The starting design is a nanobody of 117 residues, set against a DUF4325 domain-containing protein from Rhodobacterales.

Target sequence: MLTIDLSKLTRHKVTMLTGHPRGLEARTMYALDAIDGADETAVIVAPVELDTITPSFVQGFLAASLRHLGEENLRRKYDVSHLPSFLQEDFETGLQRLLLHLRAKNKVVH

Starting nanobody: QVQLQESGGGLVEAGGSLRLSCLGSGLTSSLEIAGWFRQAPGKEREFVASIRFIGGSTNYADSVKGRFTISRDNAKNTVYLQMSSLKPEDTAVYYCAGIFGRAPAVWGQGTQVTVSS

Modelled complex:
């Protein structure tokens, strides 16, 4: 089991993780594509100063994992249960936005 | 401080083979997952292959399955990517990444692979 420590992104200086480009940068920092392909789970932990994670950040951070793994396997792979409840809600909101986006794209194509 | 250095890149004809190496130095903790990524000009970096150190399970992008093999030599702190049946589409800078427990991934500086037709 791996640990994704968000304090490496905030460096104890920022209180919000926001923006699709920042989410993509975080994917590269933690090499999430390699984690997605491995037989491993990852627990997400956050520093005390982090109070917000936006849907745009979640999109950059997890959209590729959602496309690769699907919803069920993504939720099993990335454990957010040790986060404060408000950050768990932020992740859930972002994931729900991603799921709606993917459903809309699939409807247009077919 | 952990550092990764790729080597083995070069120019090769289509159908040819290359072996890339990723040498780790400064390792004070176990490497849990090693991976190879590649980035062609104007494209996003894409996953190629990974190997888990415990159990040794491997995973490959569909575009390289059957042609590329990832392996490791723990005694040499080295991860390899054996590439065969190379195509012009495999032309890219290849990056090694190491994933250690709680730390961000460590990335090498990259090695160029050019496949001529």
């Amino acid at each position: 089991m791996l640990t994704i420590d968000l304090s490496k992104l905030t460096r104890h200086k920022v209180t919000m993780l926001t923006g699709h480009p920042r989410g993509l940068e975080a994917r590269t920092m933690y090499a999430l594509d390699a984690i997605d392909g491995a037989d491993e789970t990852a627990v997400i932990v956050a520093p005390v100063e982090l109070d917000t994670i936006t849907p745009s950040f979640v999109q950059g951070f997890l959209a590729a994992s959602l496309r690769h793994l699907g919803e069920e396997n993504l939720r099993r792979k990335y454990d957010v249960s040790h986060l404060p409840s408000f950050l768990q809600e932020d992740f859930e909101t972002g994931l729900q936005r991603l799921l709606l986006h993917l459903r809309a794209k699939n409807k247009v194509v077919h | 401080q952990v550092q990764l250095q790729e080597s083995g890149g070069g120019l090769v004809e289509a159908g040819g083979s290359l072996r890339l190496s990723c040498l780790g130095s400064g390792l004070t903790s176990s490497l849990e997952i090693a991976g190879w990524f590649r980035q062609a000009p104007g494209k996003e970096r894409e996953f190629v292959a990974s190997i888990r150190f415990i159990g040794g399970s491997t995973n490959y992008a569909d575009s390289v399955k059957g042609r590329f093999t990832i392996s490791r030599d723990n005694a040499k702190n080295t991860v390899y990517l054996q590439m065969s049946s190379l195509k012009p589409e495999d032309t890219a800078v290849y990056y090694c990444a190491g994933i250690f427990g709680r730390a961000p991934a460590v990335w090498g500086q990259g090695t160029q692979v050019t496949v001529s037709s």

Residues are numbered sequentially along each chain, not by an antibody scheme. All structures here are computed models, so every effect on binding is a prediction and not a measurement.

The nanobody covers a helical stretch of the target and a neighboring strand. Its CDR3 makes backbone hydrogen bonds from Gly101 to target Thr3 and from Ala105 to target Met29, while Ile99 rests on target Leu2, Ala31 and Ile35. Framework residues Phe37, Phe47 and Trp107 lie against the target between Thr28 and Ala34. In CDR2, Arg52 forms a salt bridge with target Glu40, and Asn59 touches target Gly37. Each step mutates the running best, initially this design, and is compared with it.

## Step 1: Ile99 to Trp

All told, the Ile99 to Trp variant is predicted to bind the target more weakly. Isoleucine sits among target Leu2, Ala31 and Ile35, whereas tryptophan yields no reliable model of the complex. The indole is probably too bulky for this nonpolar patch, and Ile99 stays.

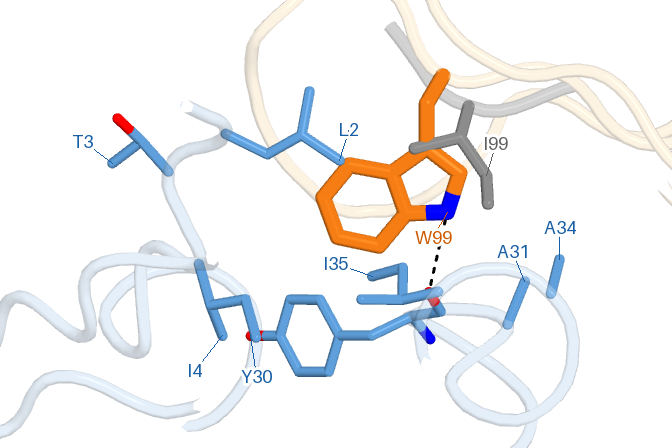
Ile99 to Trp near target Leu2, Ala31 and Ile35, with the old side chain gray, the new one orange and target residues blue. The close-ups each come from a single predicted structure, whose polar contacts are dashed; the discussion ignores those that don't recur across predictions.

## Step 2: Arg52 to Lys

The Arg52 to Lys variant gains a great deal of predicted affinity and becomes the running best. Lysine preserves the salt bridge with target Glu40 and adds a hydrogen bond to the backbone of target Asp39. Its compact ammonium group may fit this acidic loop more comfortably than arginine's broad guanidinium.

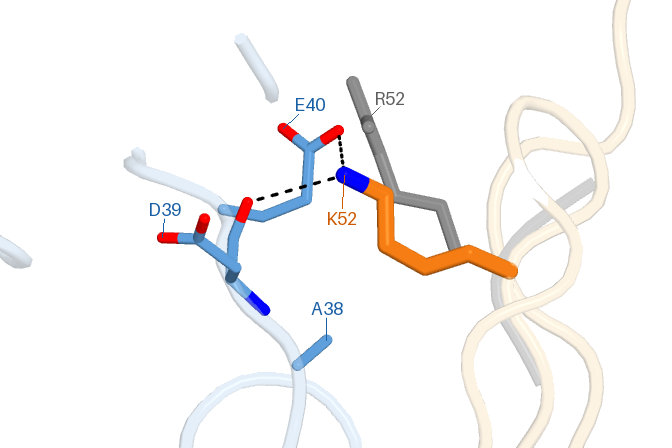
Arg52 to Lys beside target Ala38, Asp39 and Glu40.

## Step 3: Gly101 to Pro

For the Gly101 to Pro variant, the modeled interface binds better, and the mutation is carried forward. The backbone hydrogen bond to target Thr3 survives, although binder Ile99 loses its packing on target Leu2 and binder Arg102 its packing on Thr3. Since no contact is added, the benefit may come from proline stiffening CDR3 in a suitable shape.

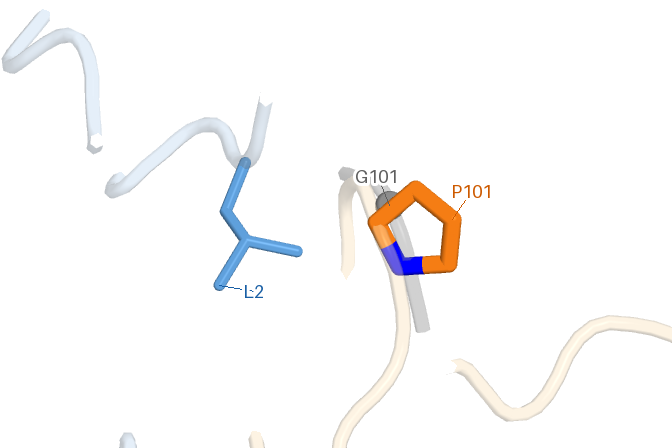
Gly101 to Pro near target Leu2.

## Step 4: Ile99 to Thr

Carrying Ile99 to Thr, the binder is expected to bind far worse than the running best. Isoleucine's contacts with target Ala31 and Ile35 give way to an uncertain placement of the whole binder. Threonine is similarly branched but shorter and polar; alongside the tryptophan result, this suggests that both size and hydrophobicity matter here.

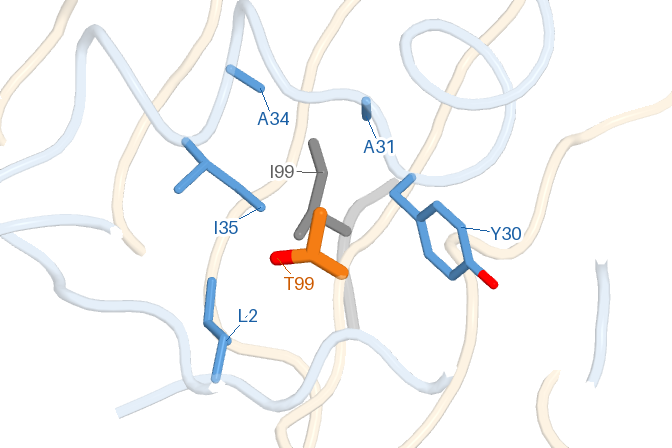
Ile99 to Thr among target Leu2, Tyr30, Ala31, Ala34 and Ile35.

## Step 5: Asn59 to Asp

According to the prediction, the Asn59 to Asp variant binds worse than the running best. Both side chains touch target Gly37, and binder Ile33 even picks up a contact with target Ile35. Charge is a plausible cause, since this part of the target already carries Asp33, Asp39 and Glu40. Asn59 is retained.

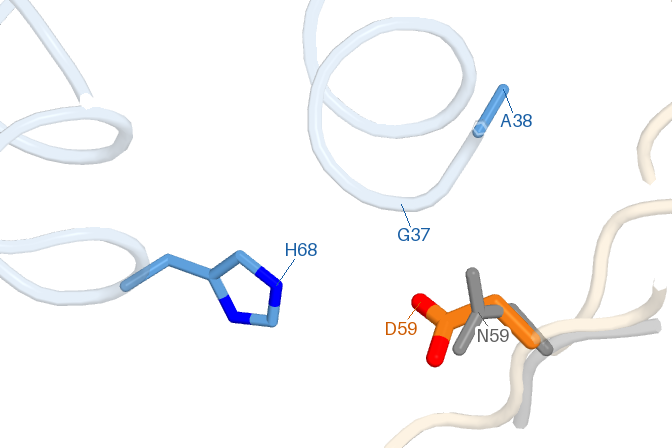
Asn59 to Asp near target Gly37, Ala38 and His68.

## Step 6: Ile33 to Val and Asn59 to Gly

Overall, the variant with Ile33 to Val and Asn59 to Gly shows about the same computed binding. Val33 touches target Ala34 and Glu40 as well as Ala38, and Gly59 trades packing on target Gly37 for a backbone hydrogen bond. Binder Ser50 also gains hydrogen bonds to the backbone of target Ala34 and Ala38. These additions bring no net benefit, and neither mutation is kept.

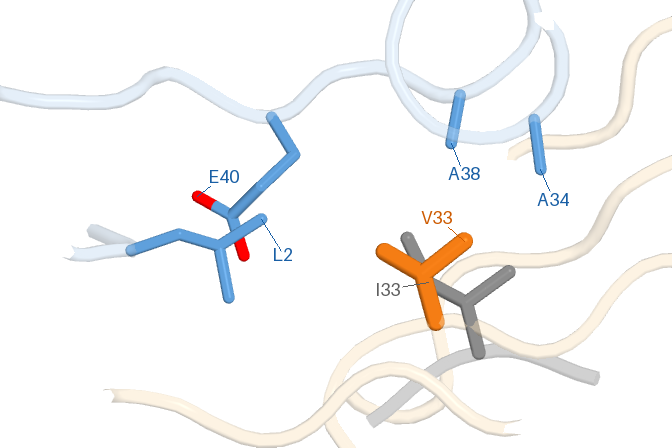
Ile33 to Val near target Leu2, Ala34, Ala38 and Glu40.

## Step 7: Asn59 to Leu and Ile99 to Ala

The variant combining Asn59 to Leu with Ile99 to Ala loses much of its predicted affinity. No dependable complex emerges to replace the old contacts with target Gly37, Ala31 and Ile35. Shrinking Ile99 could leave a gap, consistent with that position's earlier sensitivity, but the share due to Leu59 cannot be separated. Both are dropped.

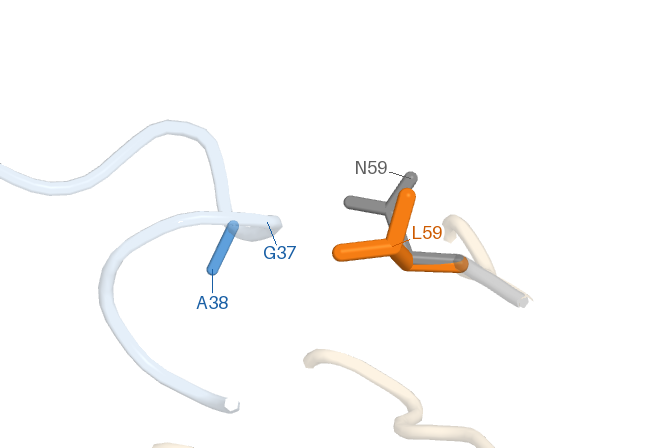
Asn59 to Leu near target Gly37 and Ala38, with the variant overlaid on the earlier design's pose.

## Step 8: Arg102 to His

With Arg102 to His, the modeled interface binds essentially no differently. Arginine only grazes target Thr3, while histidine forms a hydrogen bond to it. An exposed hydrogen bond competes with water, which may explain why it earns so little. Arg102 remains.

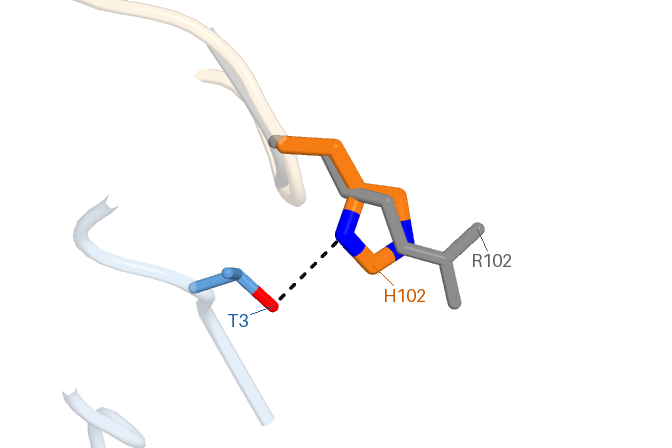
Arg102 to His beside target Thr3.

## Step 9: Asn59 to Ser and Phe100 to Trp

Carrying Asn59 to Ser and Phe100 to Trp, the binder is predicted to bind worse than the running best. Ser59 still touches target Gly37 and adds a hydrogen bond to its backbone, while Trp100, like phenylalanine, hardly reaches target Leu2. Binder Ile33 and Lys52 gain packing too. The contacts do not explain the decline, and the pair is discarded.

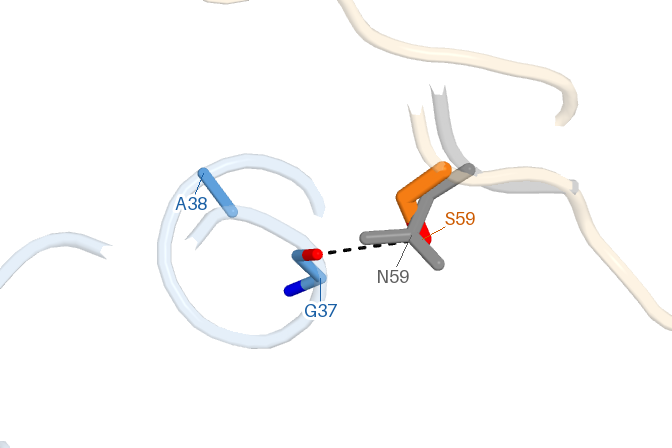
Asn59 to Ser near target Gly37 and Ala38.

## Step 10: Phe100 to Ser

The prediction has the Phe100 to Ser variant binding worse than the running best. Neither side chain makes much contact with target Leu2, but binder Glu32 now loses its own packing on that residue. A sizeable side chain at position 100 may help support the binder's loops, so the effect could be indirect. Serine is not adopted.

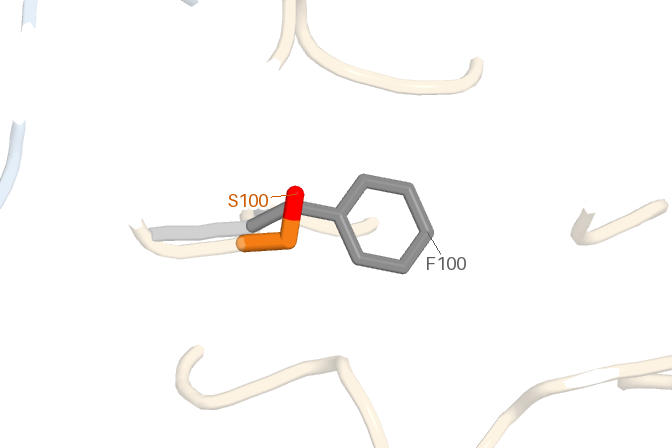
Phe100 to Ser, with no target residue close enough to be drawn.

## Step 11: Lys52 to Arg and Pro101 to Asp

Taken together, Lys52 to Arg and Pro101 to Asp weaken the computed binding. Arg52 keeps both polar links to target Asp39 and Glu40 but lacks lysine's packing on Ala38 and Glu40. Asp101 touches target Leu2 and hydrogen bonds to Thr3, the backbone-to-backbone bond shifts to binder Arg102, and binder Pro104 leaves target Tyr30. Both mutations remove residues that helped earlier, so either could contribute, and neither is kept.

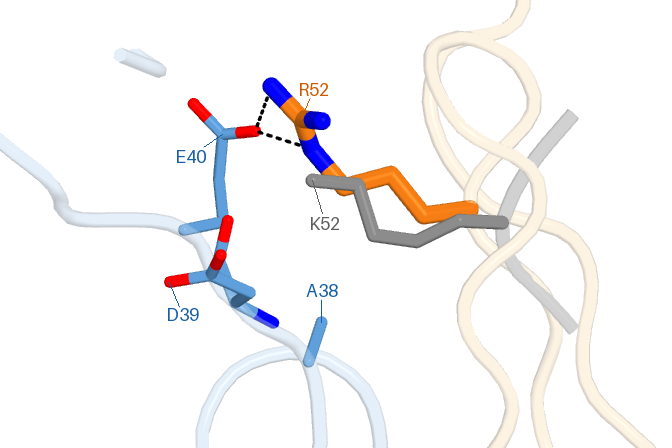
Lys52 to Arg beside target Ala38, Asp39 and Glu40.

## Step 12: Ala105 to Pro

The Ala105 to Pro variant suffers a large loss of predicted affinity. Proline touches target Met29, Tyr30 and Ala31, but it has no backbone NH, and the hydrogen bond to Met29 disappears. Binder Pro104 also loses its packing on Met29 and Tyr30, and binder Trp107 its hydrogen bond to target Thr28. The ring seems to unseat this whole segment, so Ala105 stays.

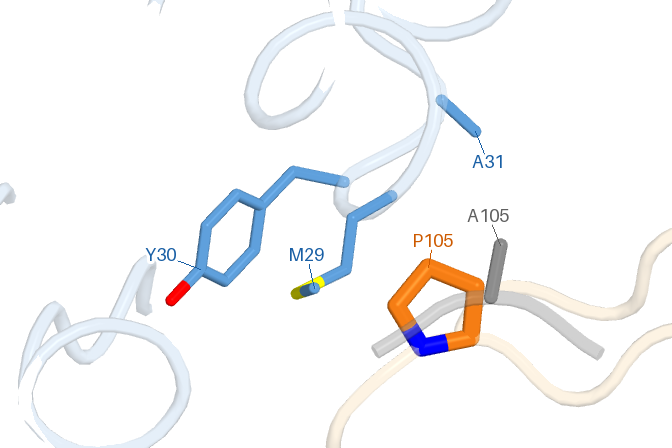
Ala105 to Pro against target Met29, Tyr30 and Ala31.

## Step 13: Lys52 to Tyr

For the Lys52 to Tyr variant, the interface is expected to bind far worse. Lysine engages target Ala38, Asp39 and Glu40, whereas with tyrosine the binder cannot be placed with confidence. A bulky, neutral ring cannot form the salt bridge and probably fits the acidic loop poorly. Lys52 is retained.

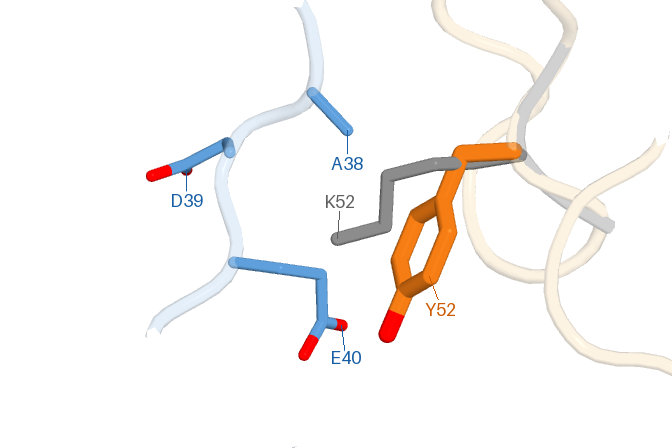
Lys52 to Tyr near target Ala38, Asp39 and Glu40, with the variant overlaid on the earlier design's pose.

## Step 14: Phe100 to Leu and Ala103 to Glu

Carrying Phe100 to Leu and Ala103 to Glu, the binder is predicted to bind better than the running best, and replaces it. Ala103 only brushes target Tyr30, but Glu103 forms a salt bridge with target Lys8. Leu100 stays at the margin of target Leu2, while binder Ile99 and Arg102 recover their packing on Leu2 and Thr3. The charge pair is an appealing explanation, though neither mutation is tested alone.

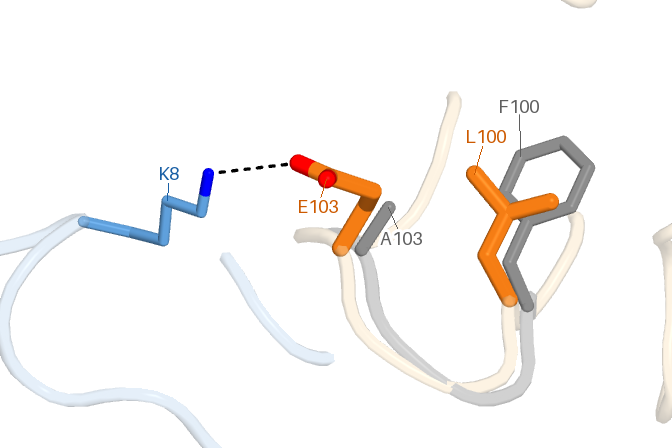
Ala103 to Glu and Phe100 to Leu, with target Lys8.

## Step 15: Arg102 to Glu

According to the prediction, the Arg102 to Glu variant binds far worse than the running best. Arginine now packs against and hydrogen bonds to target Thr3; glutamate leaves no trustworthy pose. Given that histidine was tolerated earlier, the likely trouble is a negative charge near target Asp5 and next to binder Glu103. Arg102 is kept.

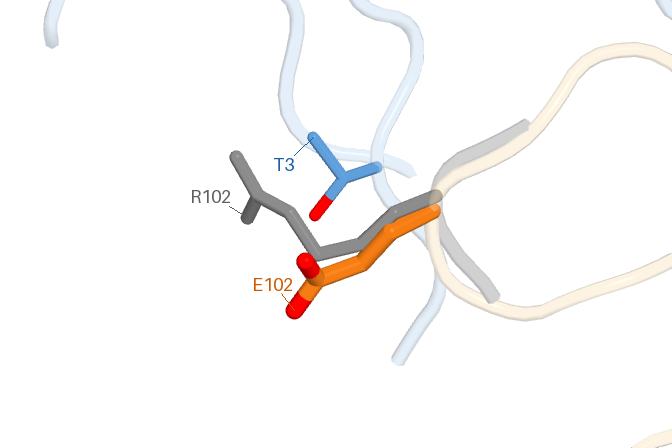
Arg102 to Glu beside target Thr3.

## Step 16: Glu32 to Asp and Arg102 to Pro

All told, the variant with Glu32 to Asp and Arg102 to Pro is predicted to bind much more weakly. The original residues touch target Leu2 and Thr3 respectively, and the variant has no well-defined position on the target. Aspartate has less reach, and proline may distort CDR3 while removing a hydrogen bond donor. Their effects cannot be told apart, and both are set aside.

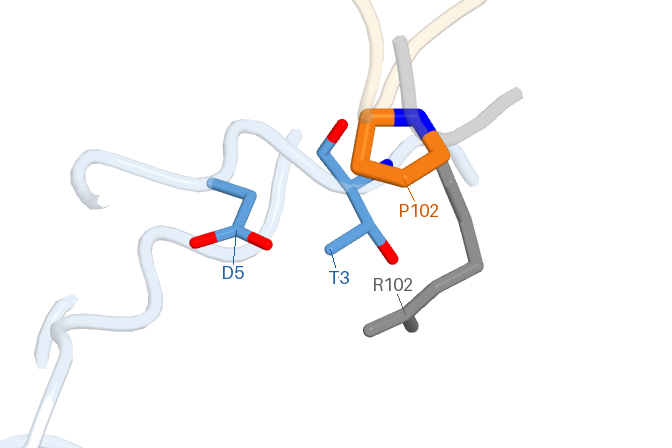
Arg102 to Pro near target Thr3 and Asp5.

## Step 17: Pro101 to Thr

The Pro101 to Thr variant loses affinity in the model. Threonine touches target Leu2 and hydrogen bonds to the backbone of Thr3. Binder Arg102 exchanges its side-chain bond to Thr3 for a backbone one and gains a salt bridge with target Asp5. The decline despite these new contacts supports the inference that proline helps by constraining the loop, and Pro101 stays.

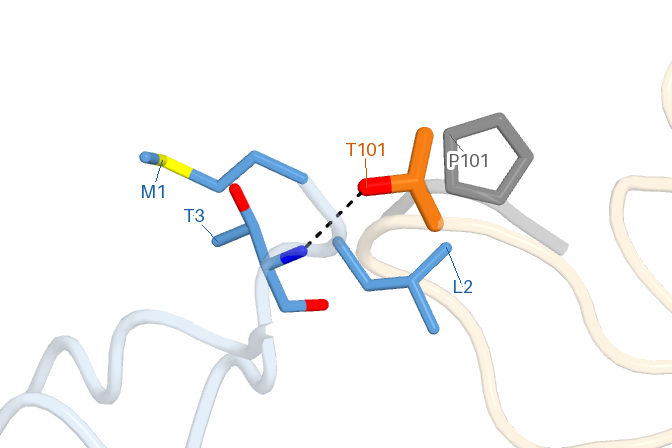
Pro101 to Thr near target Met1, Leu2 and Thr3.

## Step 18: Ala105 to Ile

With Ala105 to Ile, the modeled interface binds far worse, and the mutation is rejected. Alanine lies against target Tyr30 and bonds to the backbone of Met29, whereas isoleucine gives no convincing complex. Unlike proline, isoleucine retains a backbone NH, so the two results together suggest that there is little room here for anything larger than a methyl group.

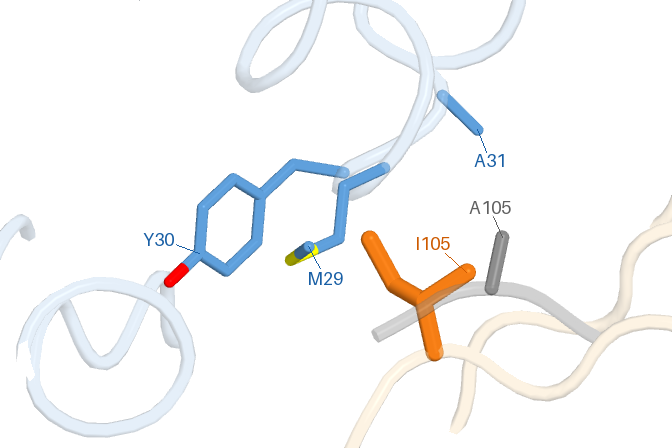
Ala105 to Ile against target Met29, Tyr30 and Ala31.

## The resulting design

The best design overall comes from step 14 and carries Arg52 to Lys, Phe100 to Leu, Gly101 to Pro and Ala103 to Glu. It is predicted to bind far better than the starting nanobody, and its interface is modeled with confidence.

Final nanobody: QVQLQESGGGLVEAGGSLRLSCLGSGLTSSLEIAGWFRQAPGKEREFVASIKFIGGSTNYADSVKGRFTISRDNAKNTVYLQMSSLKPEDTAVYYCAGILPREPAVWGQGTQVTVSS

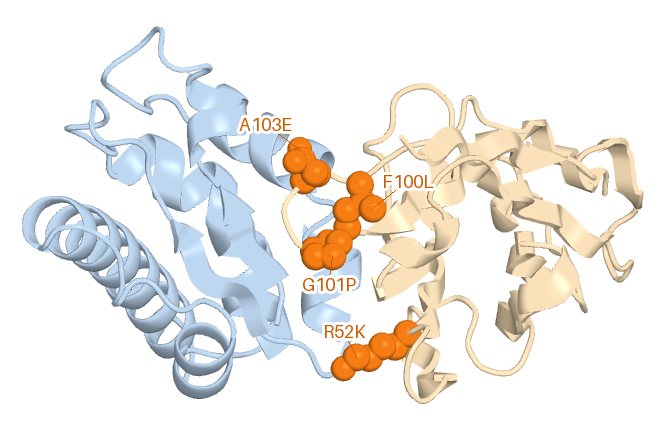
The whole final complex, with the target pale blue, the binder pale orange and side chains that differ from the start as orange spheres.

The predictions favor a close-fitting nonpolar center with complementary charges at its edges. In the center, they prefer binder Ile99 against target Leu2, Ala31 and Ile35, and a small residue with a free backbone NH at position 105, facing target Met29 and Tyr30. Binder Phe37, Phe47, Pro104 and Trp107 supply further packing, though none is tested by mutation.

At the edges, the models favor Lys52 for target Asp39 and Glu40, and a rigid Pro101 with arginine or histidine at 102 beside target Thr3. Glu103 opposite target Lys8 is favored in combination with Leu100. They disfavor bulky or small polar replacements at 99, larger side chains at 105, tyrosine at 52, serine at 100, and acidic residues at 59 or 102. Extra contacts alone are a poor guide, since several variants add them without improving predicted binding.